# Tuning an antibody against a mycobacterial Tuf-like protein

The target is the iron-regulated elongation factor Tu Tuf-like protein from Mycobacteriaceae.

Target sequence: MFRMTVQDVFFIRGRGIVATGRVEHGELRVGDEVRINDGSGVRVDAIEAFRKKLDTAKAGDNVGLLFKKLTKSDLAAGDVITAADAFLA

Starting antibody Fv, with heavy (HC) and light (LC) chains each numbered sequentially: VH: EVQLVQSGAEVKKPGSSVKVSCKASGGIFSDYAISWVRQAPGQGLEWMGGIVLIDDTTNYAQKFQGRVTITADESTSTAYMELSSLRSEDTAVYYCARGFDDPDDIGIKSWGQGTLVTVSS VL: NFMLTQPHSVSESPGKTVTISCTRSSGFIEFYGVYWYQQRPGSAPTTVIYRSDYRPSGVPDRFSGSIDSSSNSASLTISGLKTEDEADYYCQSVDRANKLAVFGGGTKLTVL

The two are predicted to dock like this:
């Protein structure tokens, strides 16, 4: 199960809202659906690390998750982002 | 390469204002941000504020909020920094500086030559 | 708001390698980036590293930048040290949410 606690939230003009944090558990891929504090699902539109776009985020990574469809009021520092693995046994 | 040329040194009395100009040449004026950085004698660099030239958005360090005004005139490719209510501790070299061609990047690519402002009675 | 901490001074002999650290007090340094500026006495600063590890055109490749995420710090490394490298070095990072920049206190490099 993917889990990340949000450290910072900021807006990138022309791209959307970014939530940064360290991946505590699990793995996430671009396009996966996540929940913010057990809320409704929302698609992750991009995953960024230092200077790179990533296809996946893994436990221990420091990443920014980009959300094109959220506004700044949808996210705050301390929020918890979760997703279930698609093939969890 | 963009070059930045600043106005000349100024001597000011306490309580007055100073307006320093920074003319950019070479390149496209609206593609970057201009920052203003000062350095008091024997001291380090201090970021004062900046302007994003594409939309004139200004951001100021809290220390200077209410005393500094940063503007730009695209028709002359010139940025300005005005500091009001001058005190002796405002004696410093004032630099303008251009950013990189990325509005999300407020790092500094190149620097003006500096303008000495001396505040004394 | 955050602070950047640099050592006050460092020294090393010509031909050797020196490393100058820059530690960010809050927020992941790798997401905000770090810039390094060289200032020789009596001169305006010049940019020697941008976006943590890139060199502007004209900066020698003996200057390099790096990030250590575990200590939340950046480093400027100068190899093959030359007497002309004697200068003050400043790191800078940003608050991306508010578009504010912050400088470190500066490090005086002495080449002995």
């Amino acid at each position: 199960m993917f889990r990340m606690t949000v450290q910072d939230v900021f807006f990138i003009r022309g791209r959307g809202i970014v939530a940064t944090g360290r991946v505590e558990h699990g793995e996430l891929r671009v396009g996966d659906e996540v929940r913010i504090n057990d809320g409704s699902g929302v698609r992750v539109d991009a995953i960024e690390a230092f200077r790179k776009k990533l296809d996946t985020a893994k436990a221990g990574d420091n990443v920014g998750l980009l959300f094109k469809k959220l506004t700044k009021s949808d996210l705050a520092a301390g929020d918890v982002i979760t997703a279930a693995d698609a093939f969890l046994a | 390469e963009v070059q930045l040329v600043q106005s000349g040194a100024e001597v000011k009395k306490p309580g007055s204002s100073v307006k320093v100009s920074c003319k950019a040449s070479g390149g496209i004026f609206s593609d970057y941000a201009i920052s203003w950085v000062r350095q008091a004698p024997g001291q380090g660099l201090e970021w004062m504020g900046g302007i994003v030239l594409i939309d004139d958005t200004t951001n100021y360090a809290q220390k200077f909020q209410g005393r500094v005004t940063i503007t730009a005139d695209e028709s002359t490719s010139t940025a300005y920094m005005e500091l009001s209510s001058l005190r002796s501790e405002d004696t410093a070299v004032y630099y303008c500086a251009r950013g990189f061609d990325d509005p999300d990047d407020i790092g500094i690519k190149s620097w003006g030559q500096g303008t000495l402002v001396t505040v004394s009675s | 708001n955050f602070m950047l901490t640099q050592p006050h001074s460092v020294s090393e002999s010509p031909g050797k390698t020196v490393t100058i650290s820059c530690t960010r007090s809050s927020g992941f340094i790798e997401f905000y980036g770090v810039y390094w500026y060289q200032q020789r006495p009596g001169s305006a600063p010049t940019t020697v590293i941008y976006r943590s590890d890139y060199r502007p055109s004209g900066v020698p490749d003996r200057f390099s930048g790096s990030i250590d995420s575990s200590s939340n710090s950046a480093s400027l490394t100068i190899s093959g040290l030359k007497t002309e490298d004697e200068a003050d070095y400043y790191c800078q990072s940003v608050d991306r949410a508010n578009k504010l920049a912050v400088f470190g206190g500066g490090t005086k490099l002495t080449v002995l």

All structures and binding changes here are computed predictions, not measurements.

## Variant 1

LC p.Arg96Tyr replaces a CDR-L3 arginine that rests against target Phe10. The binder's predicted hold is weaker than at the start. No reliable binding pose emerges, so the cause is unclear.

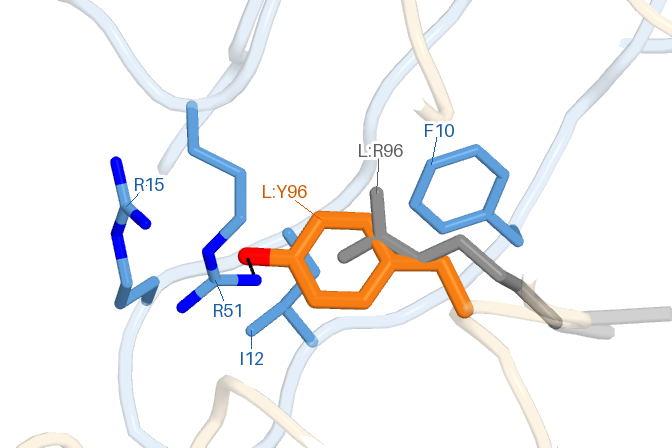
LC p.Arg96Tyr near target Phe10 and Ile12, with the old side chain gray, the new one orange and target residues blue. The close-ups each come from a single predicted structure, whose polar contacts are dashed; only those that persist from model to model count as bonds in the text.

## Variant 2

HC p.Asp55Tyr removes a CDR-H2 aspartate that forms a salt bridge with target Arg13. In silico, affinity declines relative to the start. The pose is uncertain, but losing the charge pair is a plausible cause.

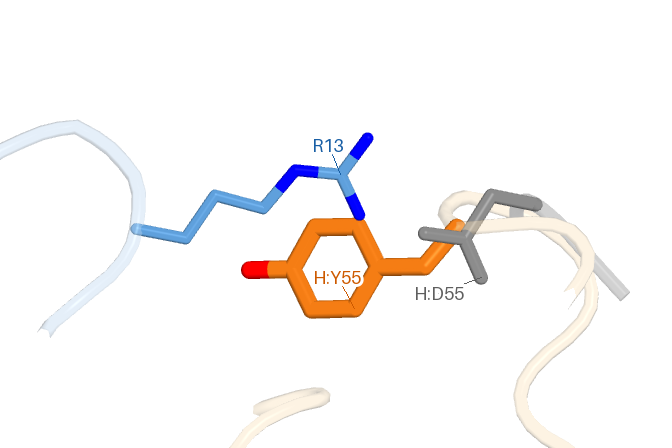
HC p.Asp55Tyr, overlaid on the earlier pose, with target Arg13.

## Variant 3

HC p.Ile28Thr/p.Pro103Asp comes with LC p.Glu30Met. Only LC Glu30, in CDR-L1, has steady contacts, touching target Phe50 and hydrogen-bonding to target Asn62. This mutant looks like a step backward in predicted binding. Its placement is unreliable; the loss of glutamate's hydrogen bond may contribute, as may either HC mutation.

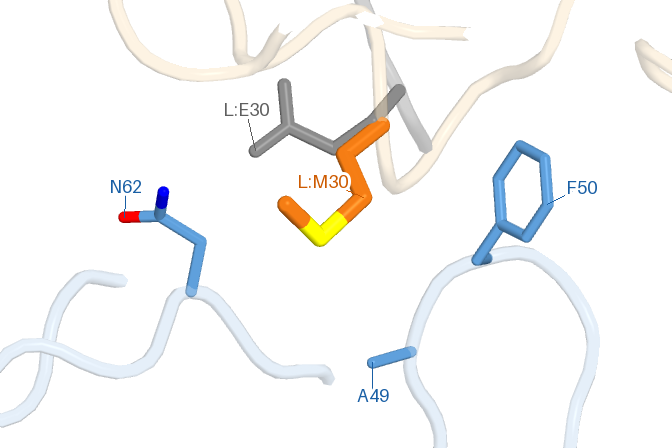
LC p.Glu30Met with target Phe50 and Asn62.

## Variant 4

LC p.Phe28Ser/p.Ala97Val changes a CDR-L1 ring lying against target Gln7, Gly21 and Asn62, and a CDR-L3 alanine touching target Phe10. Should the pair be adopted, the target is expected to be held more weakly. Without a trustworthy pose, neither mutation can be singled out.

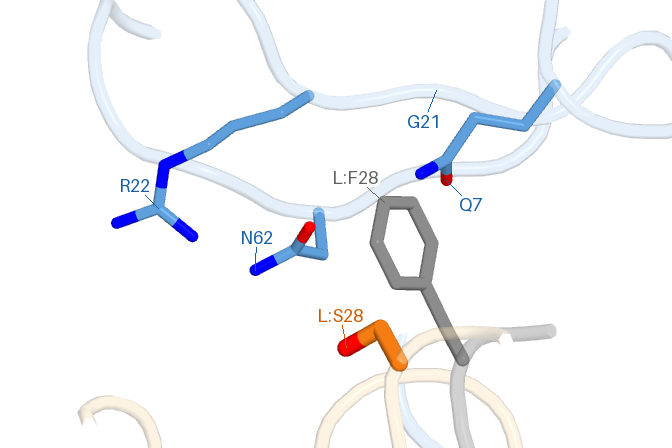
LC p.Phe28Ser with target Gln7, Gly21 and Asn62.

## Variant 5

LC p.Gly27Leu/p.Glu30Leu replaces a CDR-L1 glycine grazing target Gln7 and Asp8, and the glutamate contacting target Phe50 and Asn62. Predicted affinity is compromised, and the pose is unresolved. As in variant 3, a nonpolar side chain cannot supply glutamate's hydrogen bond, though neither variant isolates that effect.

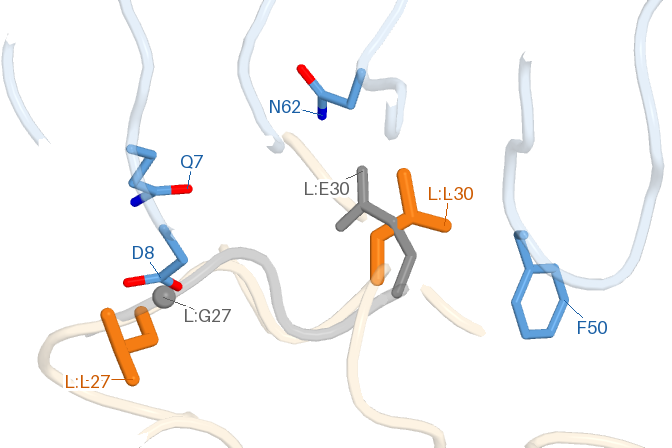
LC p.Gly27Leu/p.Glu30Leu, overlaid on the earlier pose, with target Gln7, Asp8, Phe50 and Asn62.

## Variant 6

HC p.Val52Ile joins LC p.Tyr54Glu/p.Ala97Ser. The CDR-H2 valine has no stable contact, the CDR-L2 tyrosine leans on target Arg51, and the alanine touches target Phe10. For predicted binding, the combination is beneficial, and it becomes the best design so far.

HC Ile52 brushes target Arg13, LC Glu54 forms a salt bridge with target Arg51, and LC Ser97 hydrogen-bonds to target Asp8. Giving charged target residues polar partners probably helps, but the credit cannot be divided.

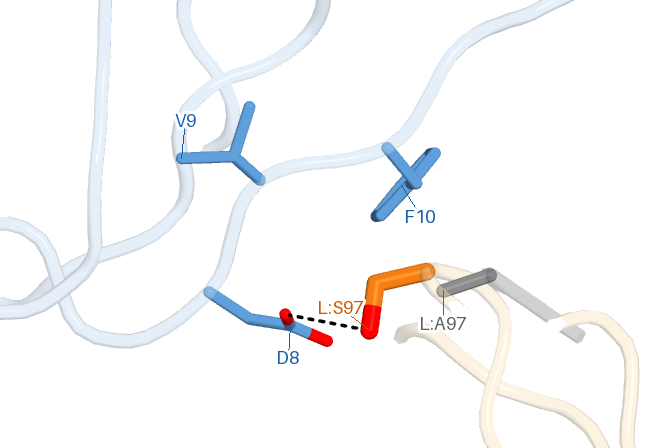
LC p.Ala97Ser with target Asp8 and Phe10.

## Variant 7

LC p.Tyr32His/p.Ser97Tyr changes two residues, in CDR-L1 and CDR-L3, that both hydrogen-bond to target Asp8. The predicted hold is stronger than in variant 6, and both mutations carry forward.

The binder shifts. LC His32 only skims target Phe10 and Phe50, while LC Tyr97 nestles against target Phe10, Ile12 and Val18 and hydrogen-bonds to target Glu48. Tyrosine seems suited to this hydrophobic patch with an acidic edge. The gain may also reflect an exchange of salt bridges: HC Asp102 and Asp105 engage target Arg51, while HC Asp55 and Asp104 release target Arg13.

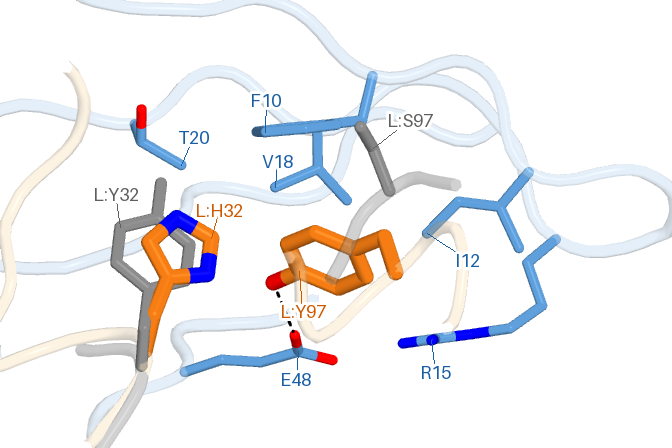
LC p.Tyr32His/p.Ser97Tyr with target Phe10, Ile12, Val18 and Glu48, the old binder overlaid on the new pose.

## Variant 8

LC p.Gly33Met/p.Arg51Tyr alters a CDR-L1 glycine grazing target Phe50, and a CDR-L2 arginine lying against target Phe50 and Arg51 despite the like charges. In silico, affinity declines relative to variant 7, the best design so far.

LC Met33 finds no steady partner, and LC Tyr51 makes a backbone hydrogen bond to target Arg51. The pose shifts, and the HC Asp102 and Asp105 salt bridges break, which likely outweighs HC Asp104 rejoining target Arg13.

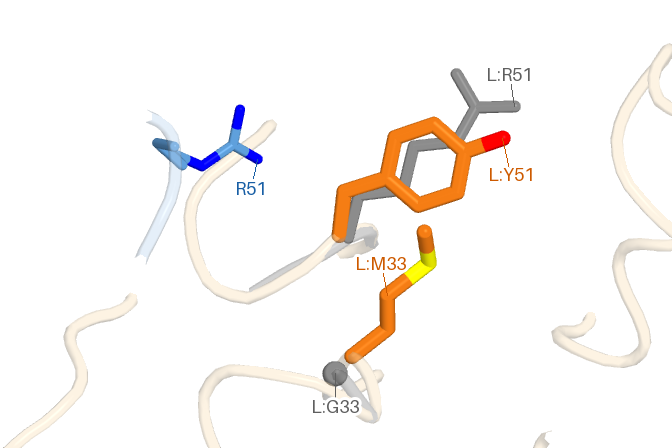
LC p.Gly33Met/p.Arg51Tyr with target Arg51, the old binder overlaid on the new pose.

## Variant 9

LC p.Gly33Arg/p.Arg51Glu changes the same residues beside target Phe50 and Arg51. Honestly, this mutant looks like a step backward in the prediction. LC Arg33 makes no lasting contact, and LC Glu51 hardly reaches target Arg51 despite its opposite charge. The binder moves and loses the same two salt bridges, a likely cost.

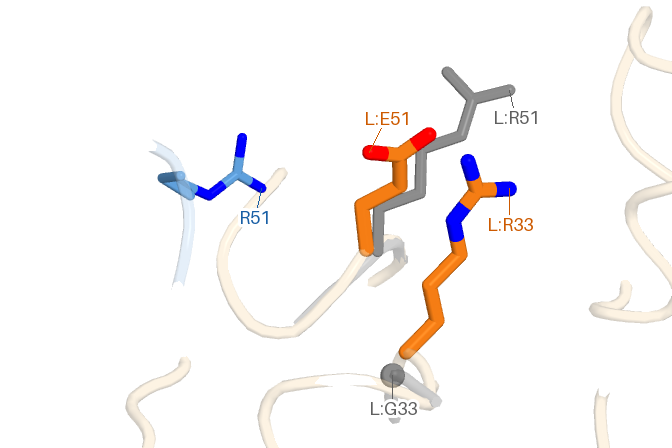
LC p.Gly33Arg/p.Arg51Glu with target Arg51, the old binder overlaid on the new pose.

## Variant 10

LC p.Arg51Asp alone reverses the charge resting against target Phe50 and Arg51. Should it be adopted, the target is predicted to be held more weakly.

The aspartate keeps both contacts and forms a salt bridge with target Arg51, which also gains a hydrogen bond with LC Tyr35. These apparently favorable contacts do not explain the result.

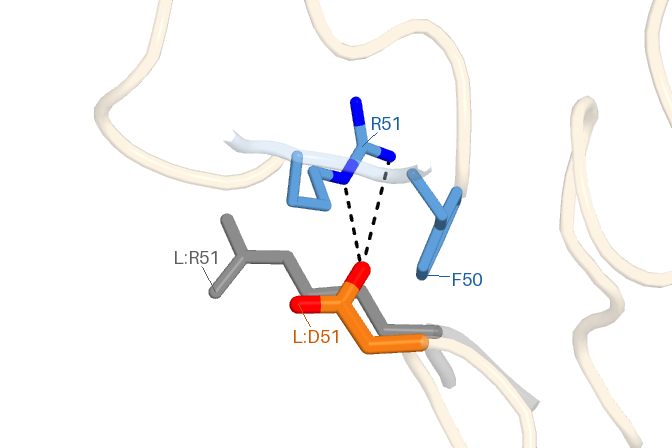
LC p.Arg51Asp with target Phe50 and Arg51.

## Variant 11

LC p.Gly27Asn/p.His32Phe/p.Tyr97Pro changes two lightly contacting CDR-L1 residues and the tyrosine engaging target Phe10, Ile12, Val18 and Glu48. Predicted affinity is severely compromised, and no dependable pose remains. Proline lacks tyrosine's reach and hydroxyl and constrains the backbone, making it a suspect, though the other mutations may contribute.

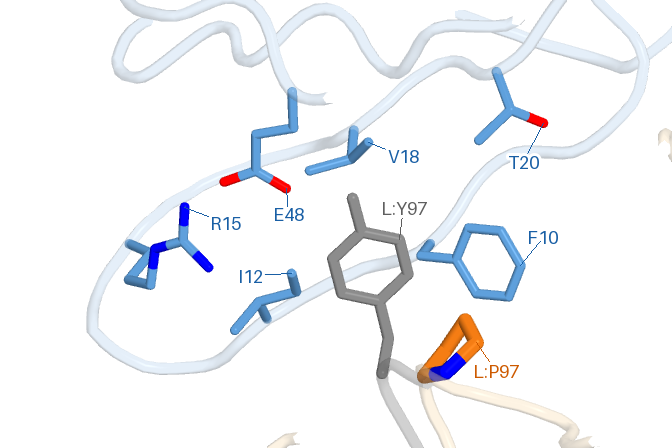
LC p.Tyr97Pro, overlaid on the earlier pose, with target Phe10, Ile12, Val18 and Glu48.

## Variant 12

LC p.Arg51Val/p.Tyr97Arg replaces the arginine against target Phe50 and Arg51, and the tyrosine on the hydrophobic patch. For modelled binding, the pair is harmful.

In a shifted pose, LC Val51 touches target Arg51 and Lys52. LC Arg97 pairs with target Asp8, hydrogen-bonds to the target Val9 backbone and touches target Phe10. Lost packing may outweigh these bonds: position 97 leaves target Ile12 and Val18, and LC Phe31 leaves target Ala49 and Val63.

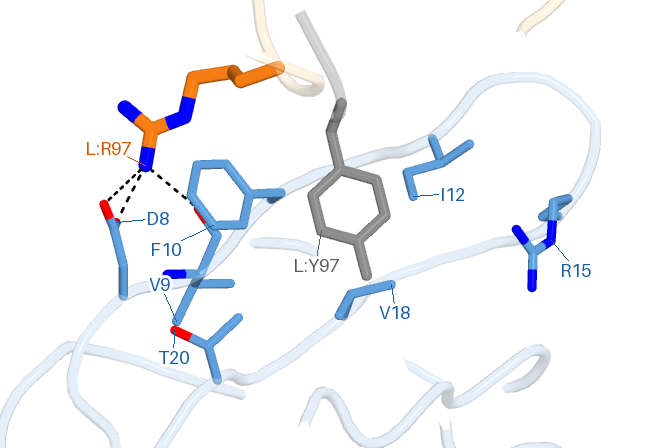
LC p.Tyr97Arg with target Asp8, Val9 and Phe10.

## Variant 13

HC p.Asp56Gly accompanies LC p.Phe28Leu/p.Tyr97Ser. The CDR-H2 aspartate has no steady partner, the phenylalanine contacts target Gln7, Gly21, Arg22 and Asn62, and the tyrosine covers the hydrophobic patch. The binder's predicted hold is far weaker.

LC Leu28 merely grazes target Gln7, and LC Ser97 scarcely reaches target Phe10. The pose shifts, breaking the HC Asp102 salt bridge. Uncovering the patch plausibly explains part of the drop.

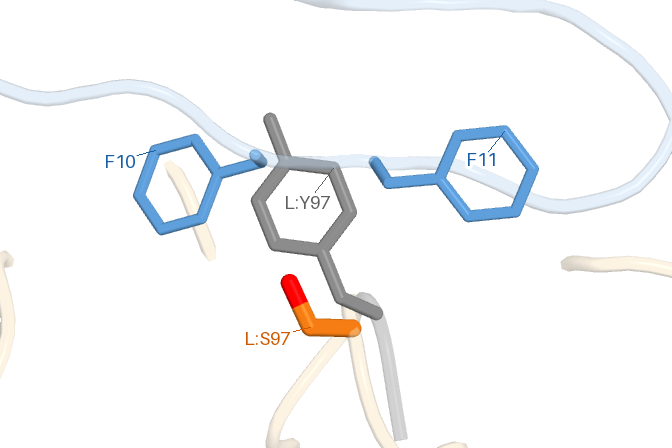
LC p.Tyr97Ser with target Phe10 and Phe11, the old binder overlaid on the new pose.

## Variant 14

LC p.Gly33Tyr/p.Arg51Asp revisits the glycine and arginine beside target Phe50 and Arg51. Computed affinity declines relative to the best design so far.

LC Tyr33 brushes target Arg51, with which LC Asp51 makes a backbone hydrogen bond. The binder shifts and loses the HC Asp102 and Asp105 salt bridges. Variant 10 keeps them, suggesting that bulk at LC position 33 drives the movement.

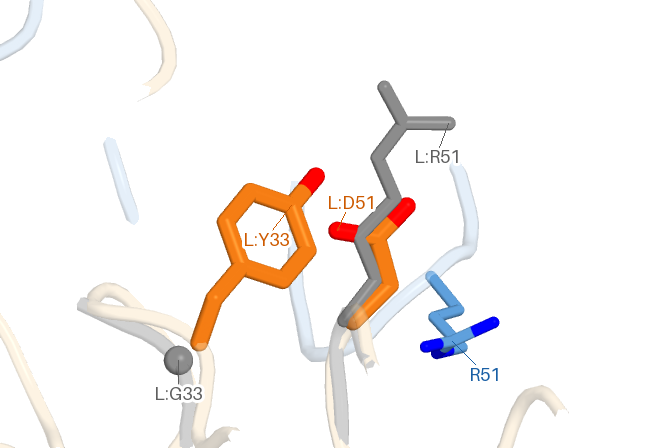
LC p.Gly33Tyr/p.Arg51Asp with target Arg51, the old binder overlaid on the new pose.

## Variant 15

LC p.Arg96Lys conservatively replaces an arginine that now hydrogen-bonds to the backbone of target Ala49. The mutant looks like a step backward in predicted affinity. Lysine keeps that bond, so the contacts offer no clear explanation.

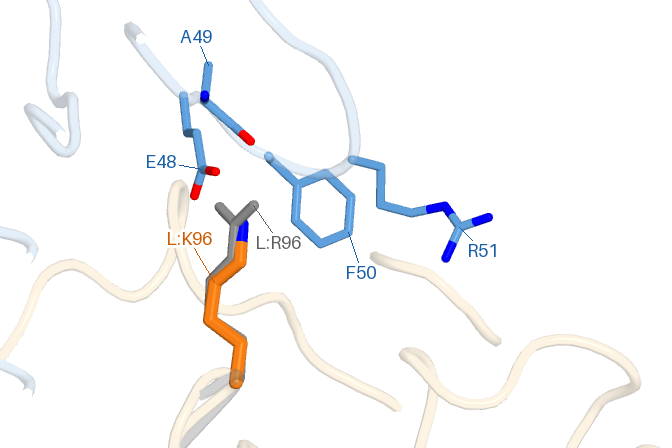
LC p.Arg96Lys with target Glu48 and Ala49.

## Variant 16

LC p.Phe28Ser replaces a residue that lies against target Gln7, Gly21, Arg22 and Asn62, with a backbone hydrogen bond to the first. With it adopted, the target is predicted to be held more tightly, making this the best design so far.

LC Ser28 touches only target Asn62, which LC Phe31 now also contacts. The smaller residue may let CDR-L1 settle more comfortably. Variant 4 includes the same mutation, so its decline may reflect the accompanying LC Val97 or the different background.

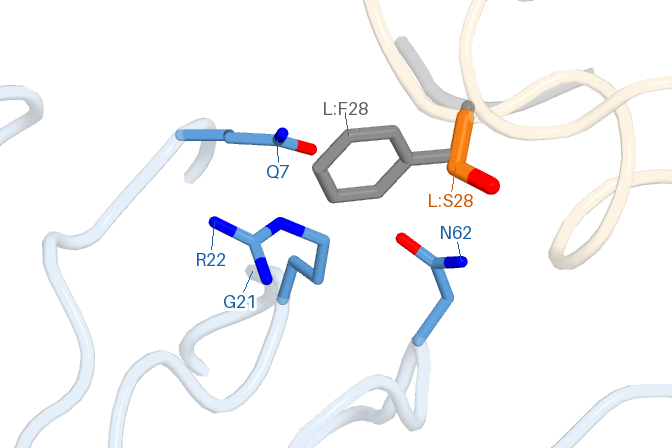
LC p.Phe28Ser with target Gln7, Gly21, Arg22 and Asn62.

## Variant 17

LC p.Gly33Lys puts a long, charged side chain where glycine skims target Phe50. Predicted affinity is severely compromised relative to variant 16. The binder cannot be placed reliably, but this position may need glycine's small size or backbone flexibility.

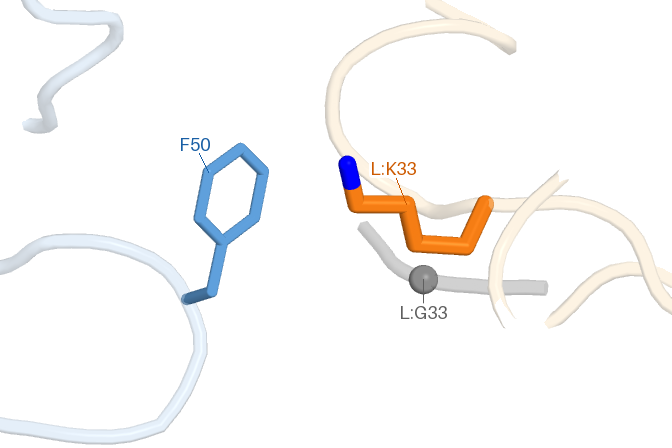
LC p.Gly33Lys with target Phe50.

## What this target wants

Variant 16 is the overall best, with far better predicted binding than the start and a confidently modelled interface. It carries HC p.Val52Ile and LC p.Phe28Ser/p.Tyr32His/p.Tyr54Glu/p.Ala97Tyr.

Final sequence: VH: EVQLVQSGAEVKKPGSSVKVSCKASGGIFSDYAISWVRQAPGQGLEWMGGIILIDDTTNYAQKFQGRVTITADESTSTAYMELSSLRSEDTAVYYCARGFDDPDDIGIKSWGQGTLVTVSS VL: NFMLTQPHSVSESPGKTVTISCTRSSGSIEFHGVYWYQQRPGSAPTTVIYRSDERPSGVPDRFSGSIDSSSNSASLTISGLKTEDEADYYCQSVDRYNKLAVFGGGTKLTVL

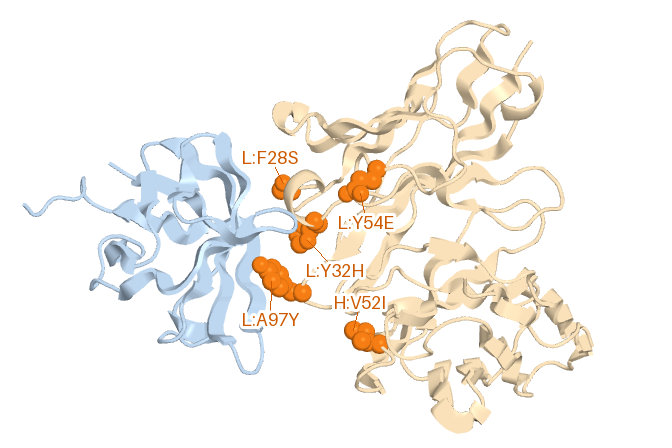
The final complex, with the target pale blue, the binder pale orange and side chains that differ from the start as orange spheres.

The predictions favor two aromatic anchors on the target's strands. LC Phe31 covers target Thr20, Glu48, Ala49 and Asn62 through Gly64. LC Tyr97 covers target Phe10, Ile12 and Val18 while hydrogen-bonding to target Glu48.

Around these, they favor polar partners: acidic HC Asp102 and Asp105 in CDR-H3 for target Arg51, LC Arg96 for target Glu48 and the Ala49 backbone, and LC Glu30 plus a small LC Ser28 for target Asn62. LC Arg51 is preferred against the target's Phe50 and Arg51 loop, even over an aspartate that forms a salt bridge.

The predictions disfavor bulky residues at LC position 33 and even lysine at LC position 96. Variants that make LC Glu30 nonpolar or replace LC Tyr97 also fare worse, although those mutations always come with others.